Side-chain edits in a nanobody against cysteinyl-tRNA synthetase

Target, cysteinyl-tRNA synthetase (possibly a single domain): MMEFNMFNYLKLKGLDNSELAKHFEKIDETNENINSILEKNPGAILKEIKVTYLDEEKKHIQFDINIEVVNN

Starting nanobody, numbered sequentially along the chain: QLQLVESGGGLVQPGGSLRLSCAASGFTFSDDWMAWVRQPHGKGLEYIATIFDDSDDIYYSDSVKGRFTISRDNAKNTLYLQMNSLKPEDTAMYYCARLGSEKSPGFYYKGQGTQVTVSS

Backbone model:
Amino acid sequence: MMEFNMFNYLKLKGLDNSELAKHFEKIDETNENINSILEKNPGAILKEIKVTYLDEEKKHIQFDINIEVVNN
Amino acid sequence: QLQLVESGGGLVQPGGSLRLSCAASGFTFSDDWMAWVRQPHGKGLEYIATIFDDSDDIYYSDSVKGRFTISRDNAKNTLYLQMNSLKPEDTAMYYCARLGSEKSPGFYYKGQGTQVTVSS
């Protein structure tokens, strides 16, 4: 089973603990969704996660997930 | 195989204290970021506190800062949350979580939770 850890990824990408805390629920949900896709598609490759704040106060985070499925 | 088991919850009066424990197995506990999160009934997850493998890298949410203390005992593979000055709004299911490490990302994993109820 391929496994991806969204919290670890975002921390290494430079989000601090305050940002992780503020968006914890959305990060938790996104982590589950990515791993569900990877589990259902054994050949899939997670190519990119693009992180965008939709406002200056960083209240609304957006994740754009690029997963490539290359199977038969 | 990976397991996080929370304990120490219960019913407590406002102003009281509880100490939560989280027993960890199935991973290299000393290398990992660990956290406490909570979920009030009918609400989303709220991040409370993080401790990295060296105990000087600790973060608290504003809602608990000054009242709660996260700590770890790497020899016992156990994470702790000391909760003081408890308020009714602290009522929630409390989970410990493994967030990963710089060396080995591994699974993000959340335990089964322990209920804390603060009521007079």

All structures and effects on binding described here were computed with a model, and none was measured.

Step 1. With threonine in place of the binder's Tyr59 and leucine in place of Tyr108, predicted affinity fell. Tyr59 had rested against target Asn17, while Tyr108 had packed against target Phe7, Phe24 and Asp28 and hydrogen-bonded to that aspartate. Leucine cannot make such a bond, but the variant could not be placed reliably, leaving the cause uncertain. The starting design remained the running best.

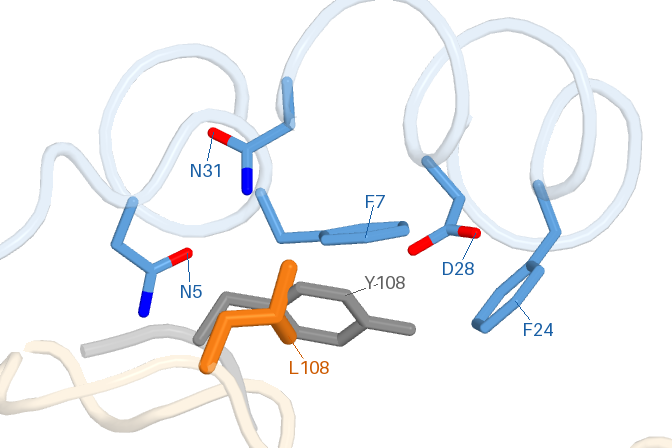
Leucine in place of Tyr108 near target Phe7, Phe24 and Asp28, with the old side chain gray, the new one orange and target residues blue. The close-ups each come from a single predicted structure, whose polar contacts are dashed; the description keeps to bonds found in a majority of the models.

Step 2. Valine went in place of both Leu99 and Tyr108 in the binder, and predicted affinity rose. Val99 kept the leucine's backbone hydrogen bond to target Asn5 and its packing against Phe7, whereas Val108 retained only target Phe7. Elsewhere, binder Trp33 gained target Phe7 and Asn8, and binder Tyr47 formed a backbone hydrogen bond to target Glu25, although some other packing was lost. This rearrangement may have outweighed the missing tyrosine contacts. Both edits were carried forward.

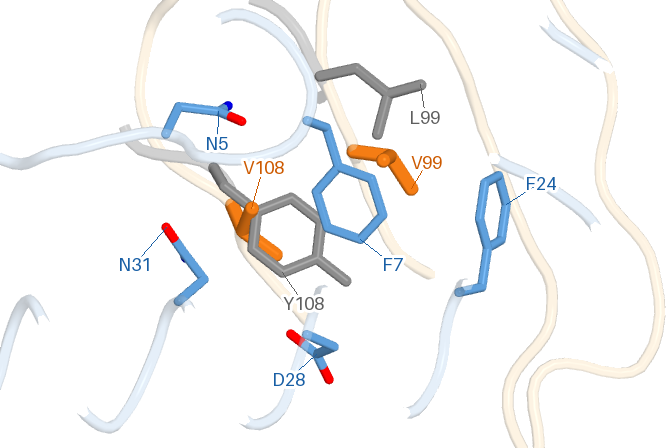
Valine in place of both Leu99 and Tyr108, near target Asn5, Phe7 and Phe24.

Step 3. Predicted affinity fell sharply with serine in place of binder Tyr59 and glutamine in place of Gly100. In the running best, Tyr59 lay across target Asn17, Ser18 and Ala21 and hydrogen-bonded to the Ser18 backbone, while Gly100 only grazed target Asn5 and Asn8. No dependable complex emerged. Serine may have covered too little surface, or glutamine may have crowded the loop.

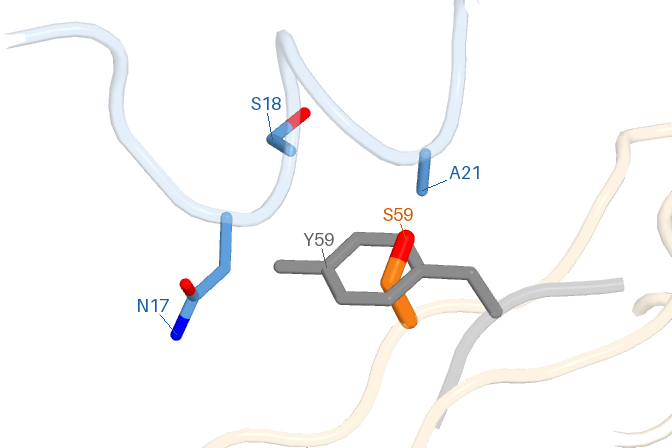
Serine in place of Tyr59, beside target Asn17, Ser18 and Ala21.

Step 4. Alanine in place of binder Phe52, with leucine in place of Val99, brought a large fall in predicted affinity. The Phe52 ring had contacted target Asn17, Leu20 and Phe24, a largely hydrophobic patch that a methyl group would probably leave uncovered. The variant's position was uncertain, however, and any effect of the longer leucine near target Phe7 could not be separated out.

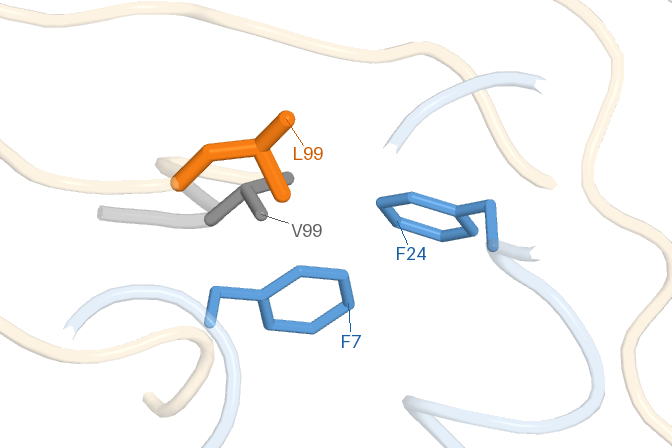
Leucine in place of Val99, with target Phe7 and Phe24.

Step 5. The binder received tyrosine in place of Phe52 and serine in place of Glu102, and predicted affinity fell steeply. The first edit added a polar hydroxyl to a ring that had sat against target Leu20 and Phe24. The second removed the charge behind a salt bridge to target Lys11. Either could explain why the model found no convincing arrangement.

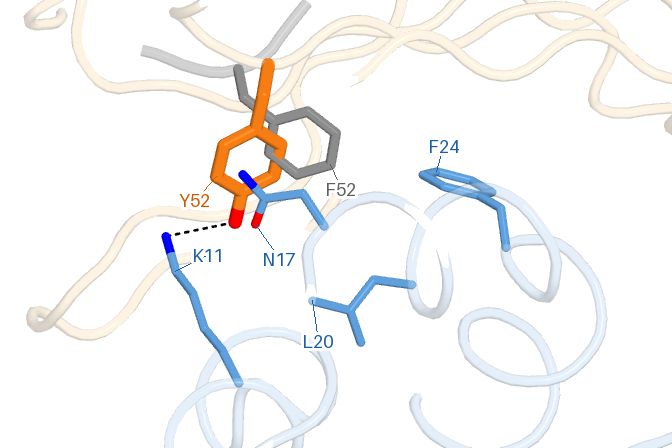
Tyrosine in place of Phe52, near target Asn17, Leu20 and Phe24.

Step 6. With arginine in place of binder Ser101 and tryptophan in place of Phe107, predicted affinity fell. Ser101 had made a backbone hydrogen bond to target Asn8, and Phe107 had leaned on target Glu3, but their larger replacements merely brushed the target. The binder shifted, gaining some packing elsewhere while its Tyr47 lost hydrogen bonds to target Glu25 and Asp28. The added bulk apparently did not suit the original fit.

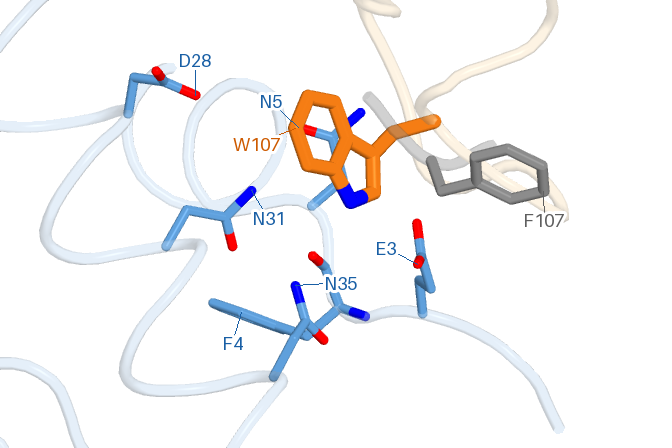
Tryptophan in place of Phe107, near target Glu3, Phe4 and Asn5.

Step 7. A large fall in predicted affinity followed histidine in place of binder Phe52 and valine in place of Phe107. Histidine is more polar than phenylalanine and plausibly a poorer partner for target Leu20 and Phe24, while valine offers less surface to target Glu3. Without a trustworthy structure for the variant, neither idea could be checked.

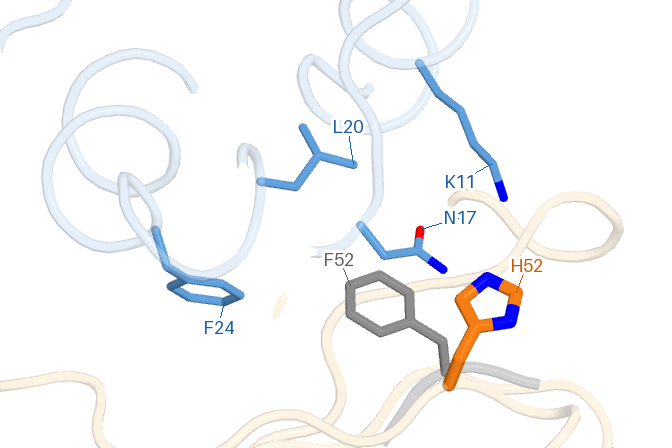
Histidine in place of Phe52, with target Asn17, Leu20 and Phe24.

Step 8. Tyrosine in place of binder Phe52 was paired with leucine in place of Val99, and predicted affinity fell far below that of the running best. The model could not settle on a placement. Binder Glu102, the partner of target Lys11, was unchanged this time, so suspicion turned to the hydroxyl near target Leu20, the extra bulk near target Phe7, or both.

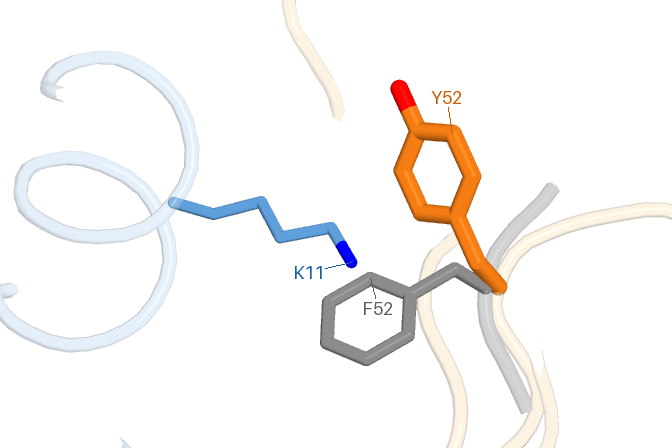
Tyrosine in place of Phe52, with target Lys11 drawn and the old binder overlaid on the new pose.

Step 9. Predicted affinity fell heavily with glutamine in place of binder Asp57 and arginine in place of Gly106. Asp57 had hydrogen-bonded to target Asn17, and the Gly106 backbone to target Asn5. Glutamine changes both reach and charge, and arginine disfavors some backbone shapes open to glycine. Either bond might have suffered, but the modelled complex was too uncertain to tell.

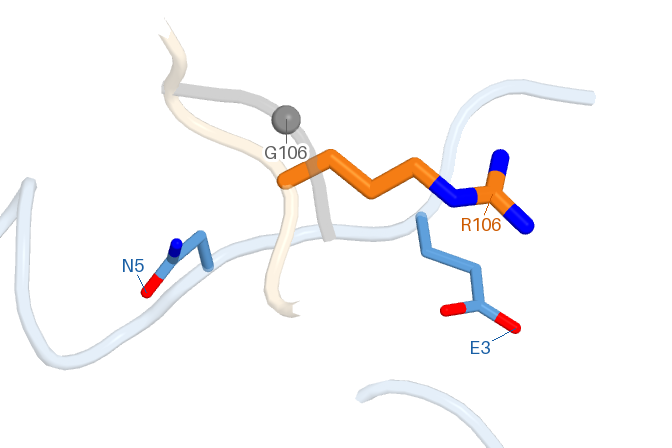
Arginine in place of Gly106, beside target Glu3 and Asn5.

Step 10. With arginine in place of binder Ser104 and tyrosine in place of Val108, predicted affinity rose sharply. Position 104 made no lasting contact before or after. The restored tyrosine reached beyond target Phe7 to Phe24 and Asp28, hydrogen-bonding to the latter. Binder Ala35 and Val37 also closed onto target Phe24, while binder Phe52 left it and binder Tyr47 let go of target Asp28. The contacts point to tyrosine, whose ring suits the phenylalanines and whose hydroxyl suits the carboxylate, though its effect was not isolated. Both edits joined the running best.

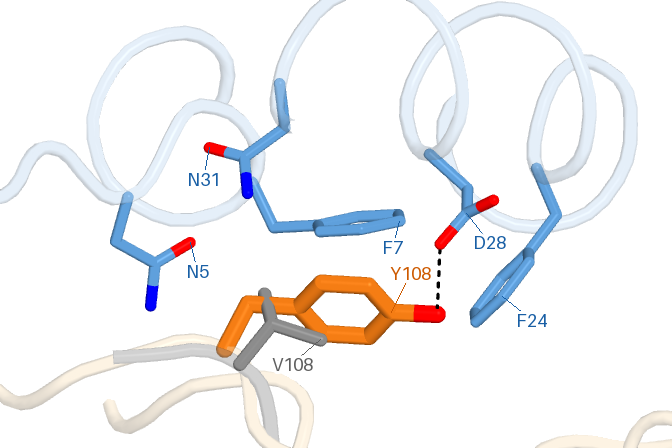
Tyrosine in place of Val108, near target Phe7, Phe24 and Asp28.

Step 11. Valine in place of binder Trp33 and leucine in place of Tyr108 produced a steep fall in predicted affinity. Trp33 had spanned target Phe7, Asn8 and Lys11, and Tyr108 had linked the target's Phe7 and Phe24 with Asp28. Removing two broad rings probably left too little contact surface, and no reliable binding geometry was found.

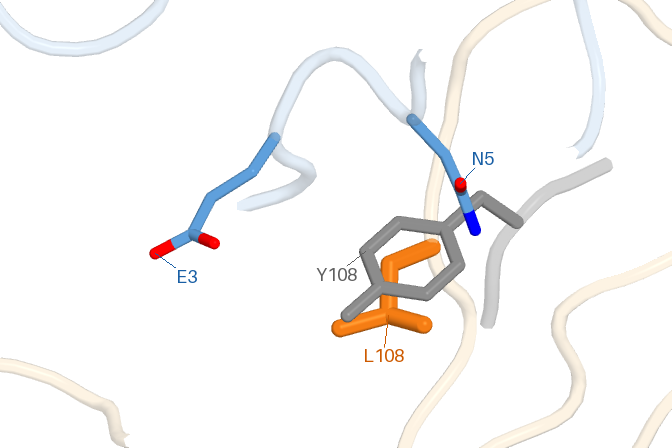
Leucine in place of Tyr108, with target Glu3 and Asn5 drawn and the old binder overlaid on the new pose.

Step 12. When the binder took isoleucine in place of Tyr59 and threonine in place of Val99, predicted affinity fell a long way. Both new residues kept their predecessors' partners, so the local contacts did not explain the result. Threonine's hydroxyl may have been unwelcome against target Phe7 and Phe24. Elsewhere, binder Tyr47, Thr50 and Phe107 each lost some packing.

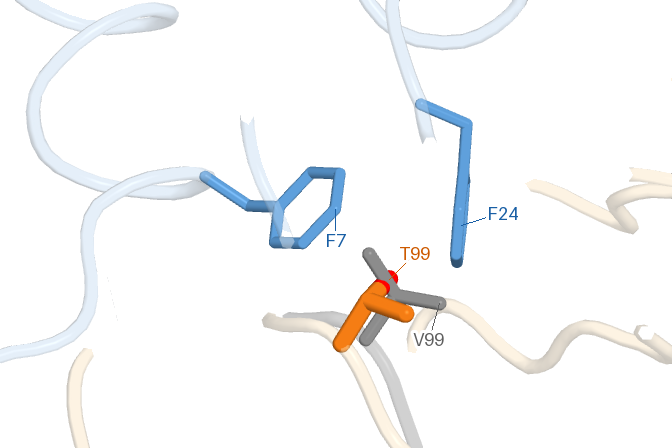
Threonine in place of Val99, beside target Phe7 and Phe24.

Step 13. Glycine in place of binder Phe107 came with lysine in place of Tyr109, and predicted affinity rose. Glycine gave up the ring's packing against target Glu3, but Lys109 formed a salt bridge with that glutamate, where the tyrosine had made no consistent contact. A positive charge plausibly suited this acidic residue better than a ring did. Binder Trp33 lost touch with target Asn8. Both edits were kept.

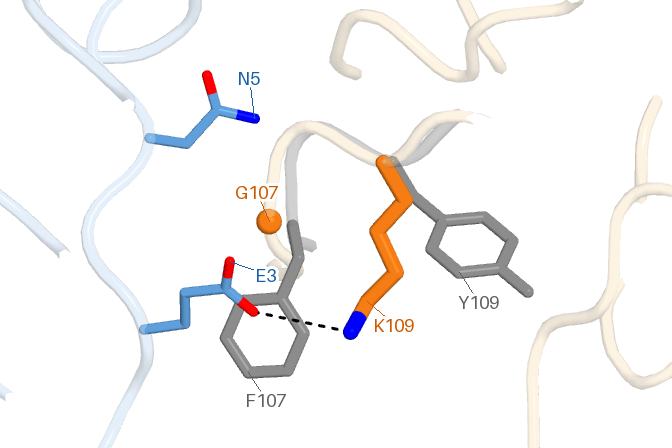
Glycine in place of Phe107 and lysine in place of Tyr109, near target Glu3 and Asn5.

Step 14. Predicted affinity fell sharply with tyrosine in place of binder Gly106 and arginine in place of Tyr108. Tyr106 touched target Met2 but lacked the backbone hydrogen bond to target Asn5. Arg108 left target Phe7 and Phe24 and formed salt bridges with target Asp28 and Glu32, while binder Lys110 lost its own bridges to that pair. The variant seems to have sacrificed aromatic packing for charge pairs it already had.

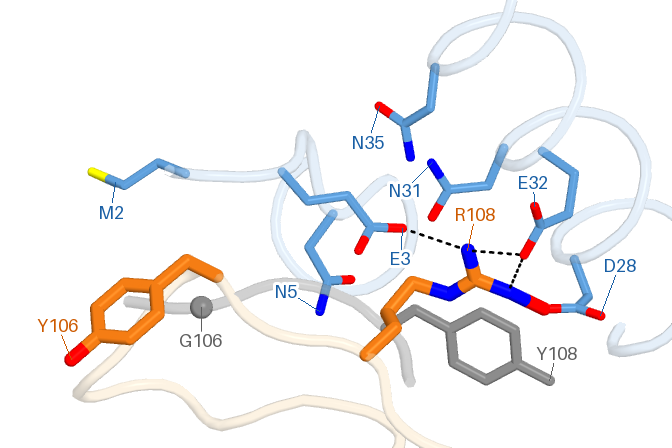
Tyrosine in place of Gly106 and arginine in place of Tyr108, with target Met2, Asn5, Asp28 and Glu32.

Step 15. Valine in place of binder Thr50 and tyrosine in place of Phe52 led to a large fall in predicted affinity. Position 50 stayed against target Phe24. Tyr52 gained a hydrogen bond to the backbone of target Asn17 but lost target Leu20, and binder Leu45 parted from target Asp28. The new bond may have been poor compensation for the hydrophobic contact.

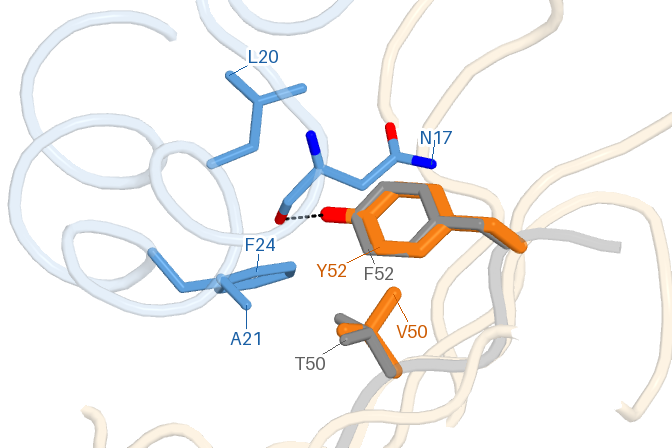
Valine in place of Thr50 and tyrosine in place of Phe52, near target Asn17, Leu20 and Phe24.

Step 16. With leucine in place of binder Gly107 and tryptophan in place of Tyr108, predicted affinity fell steeply. Leucine, like glycine, hardly reached the target. Tryptophan still covered target Phe7 and Phe24 but lost target Asn31 and Asp28, including the hydrogen bond, and binder Lys110 lost its salt bridges. An aromatic ring alone was apparently not enough here.

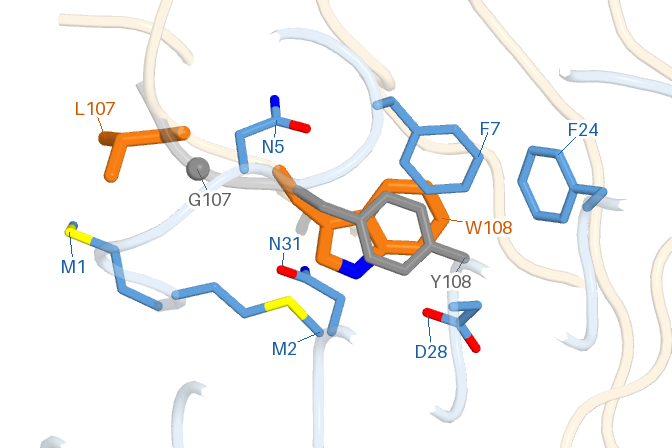
Leucine in place of Gly107 and tryptophan in place of Tyr108, with target Phe7, Phe24 and Asp28.

Step 17. The binder received glutamate in place of Ala35 and leucine in place of Tyr108, and predicted affinity fell greatly. Ala35 had sat against target Phe24, where a longer, charged side chain would probably be costly to bury, and leucine could not supply the hydrogen bond to target Asp28. No credible complex was available to show which mattered more.

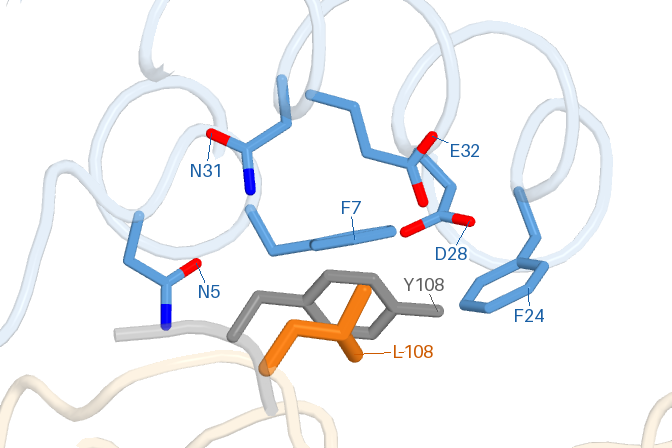
Leucine in place of Tyr108, near target Phe7, Phe24, Asp28 and Asn31.

The best design overall came from step 13. It differed from the start by Val99, Arg104, Gly107 and Lys109, and had a confidently modelled interface and far higher predicted affinity.

Its sequence: QLQLVESGGGLVQPGGSLRLSCAASGFTFSDDWMAWVRQPHGKGLEYIATIFDDSDDIYYSDSVKGRFTISRDNAKNTLYLQMNSLKPEDTAMYYCARVGSEKRPGGYKKGQGTQVTVSS

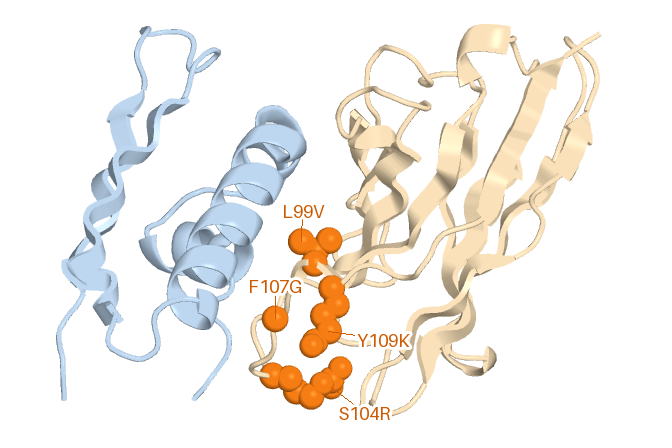
The whole final complex, with the target pale blue, the binder pale orange and side chains that differ from the start as orange spheres.

The predictions favor a binder that covers the target's Phe7 and Phe24 with nonpolar surface and pairs with the polar groups around them. On the binder, that means tyrosine at 108, offering both a ring and a hydrogen bond to target Asp28, compact valine at 99, broad tryptophan at 33 and small, uncharged residues at 35, 37 and 50. Binder Phe52 suits target Leu20, while binder Tyr47, Asp57 and Tyr59 line the target helix from Asn17 to Glu25.

Around this core, the predictions favor backbone hydrogen bonds from binder Val99 and Gly106 to target Asn5, and from binder Ser101 to target Asn8. They also favor complementary charges: binder Glu102 for target Lys11, binder Lys109 for target Glu3, and binder Lys110 for target Asp28 and Glu32. They argue against shrinking the binder's rings at 33 and 59, replacing Phe52, adding polarity at 35 or 99, and adding bulk at 100, 101 or 106. Replacing Tyr108 was tolerated only when valine arrived at both 108 and 99. Because every step combined two edits, each single-position preference remains an inference.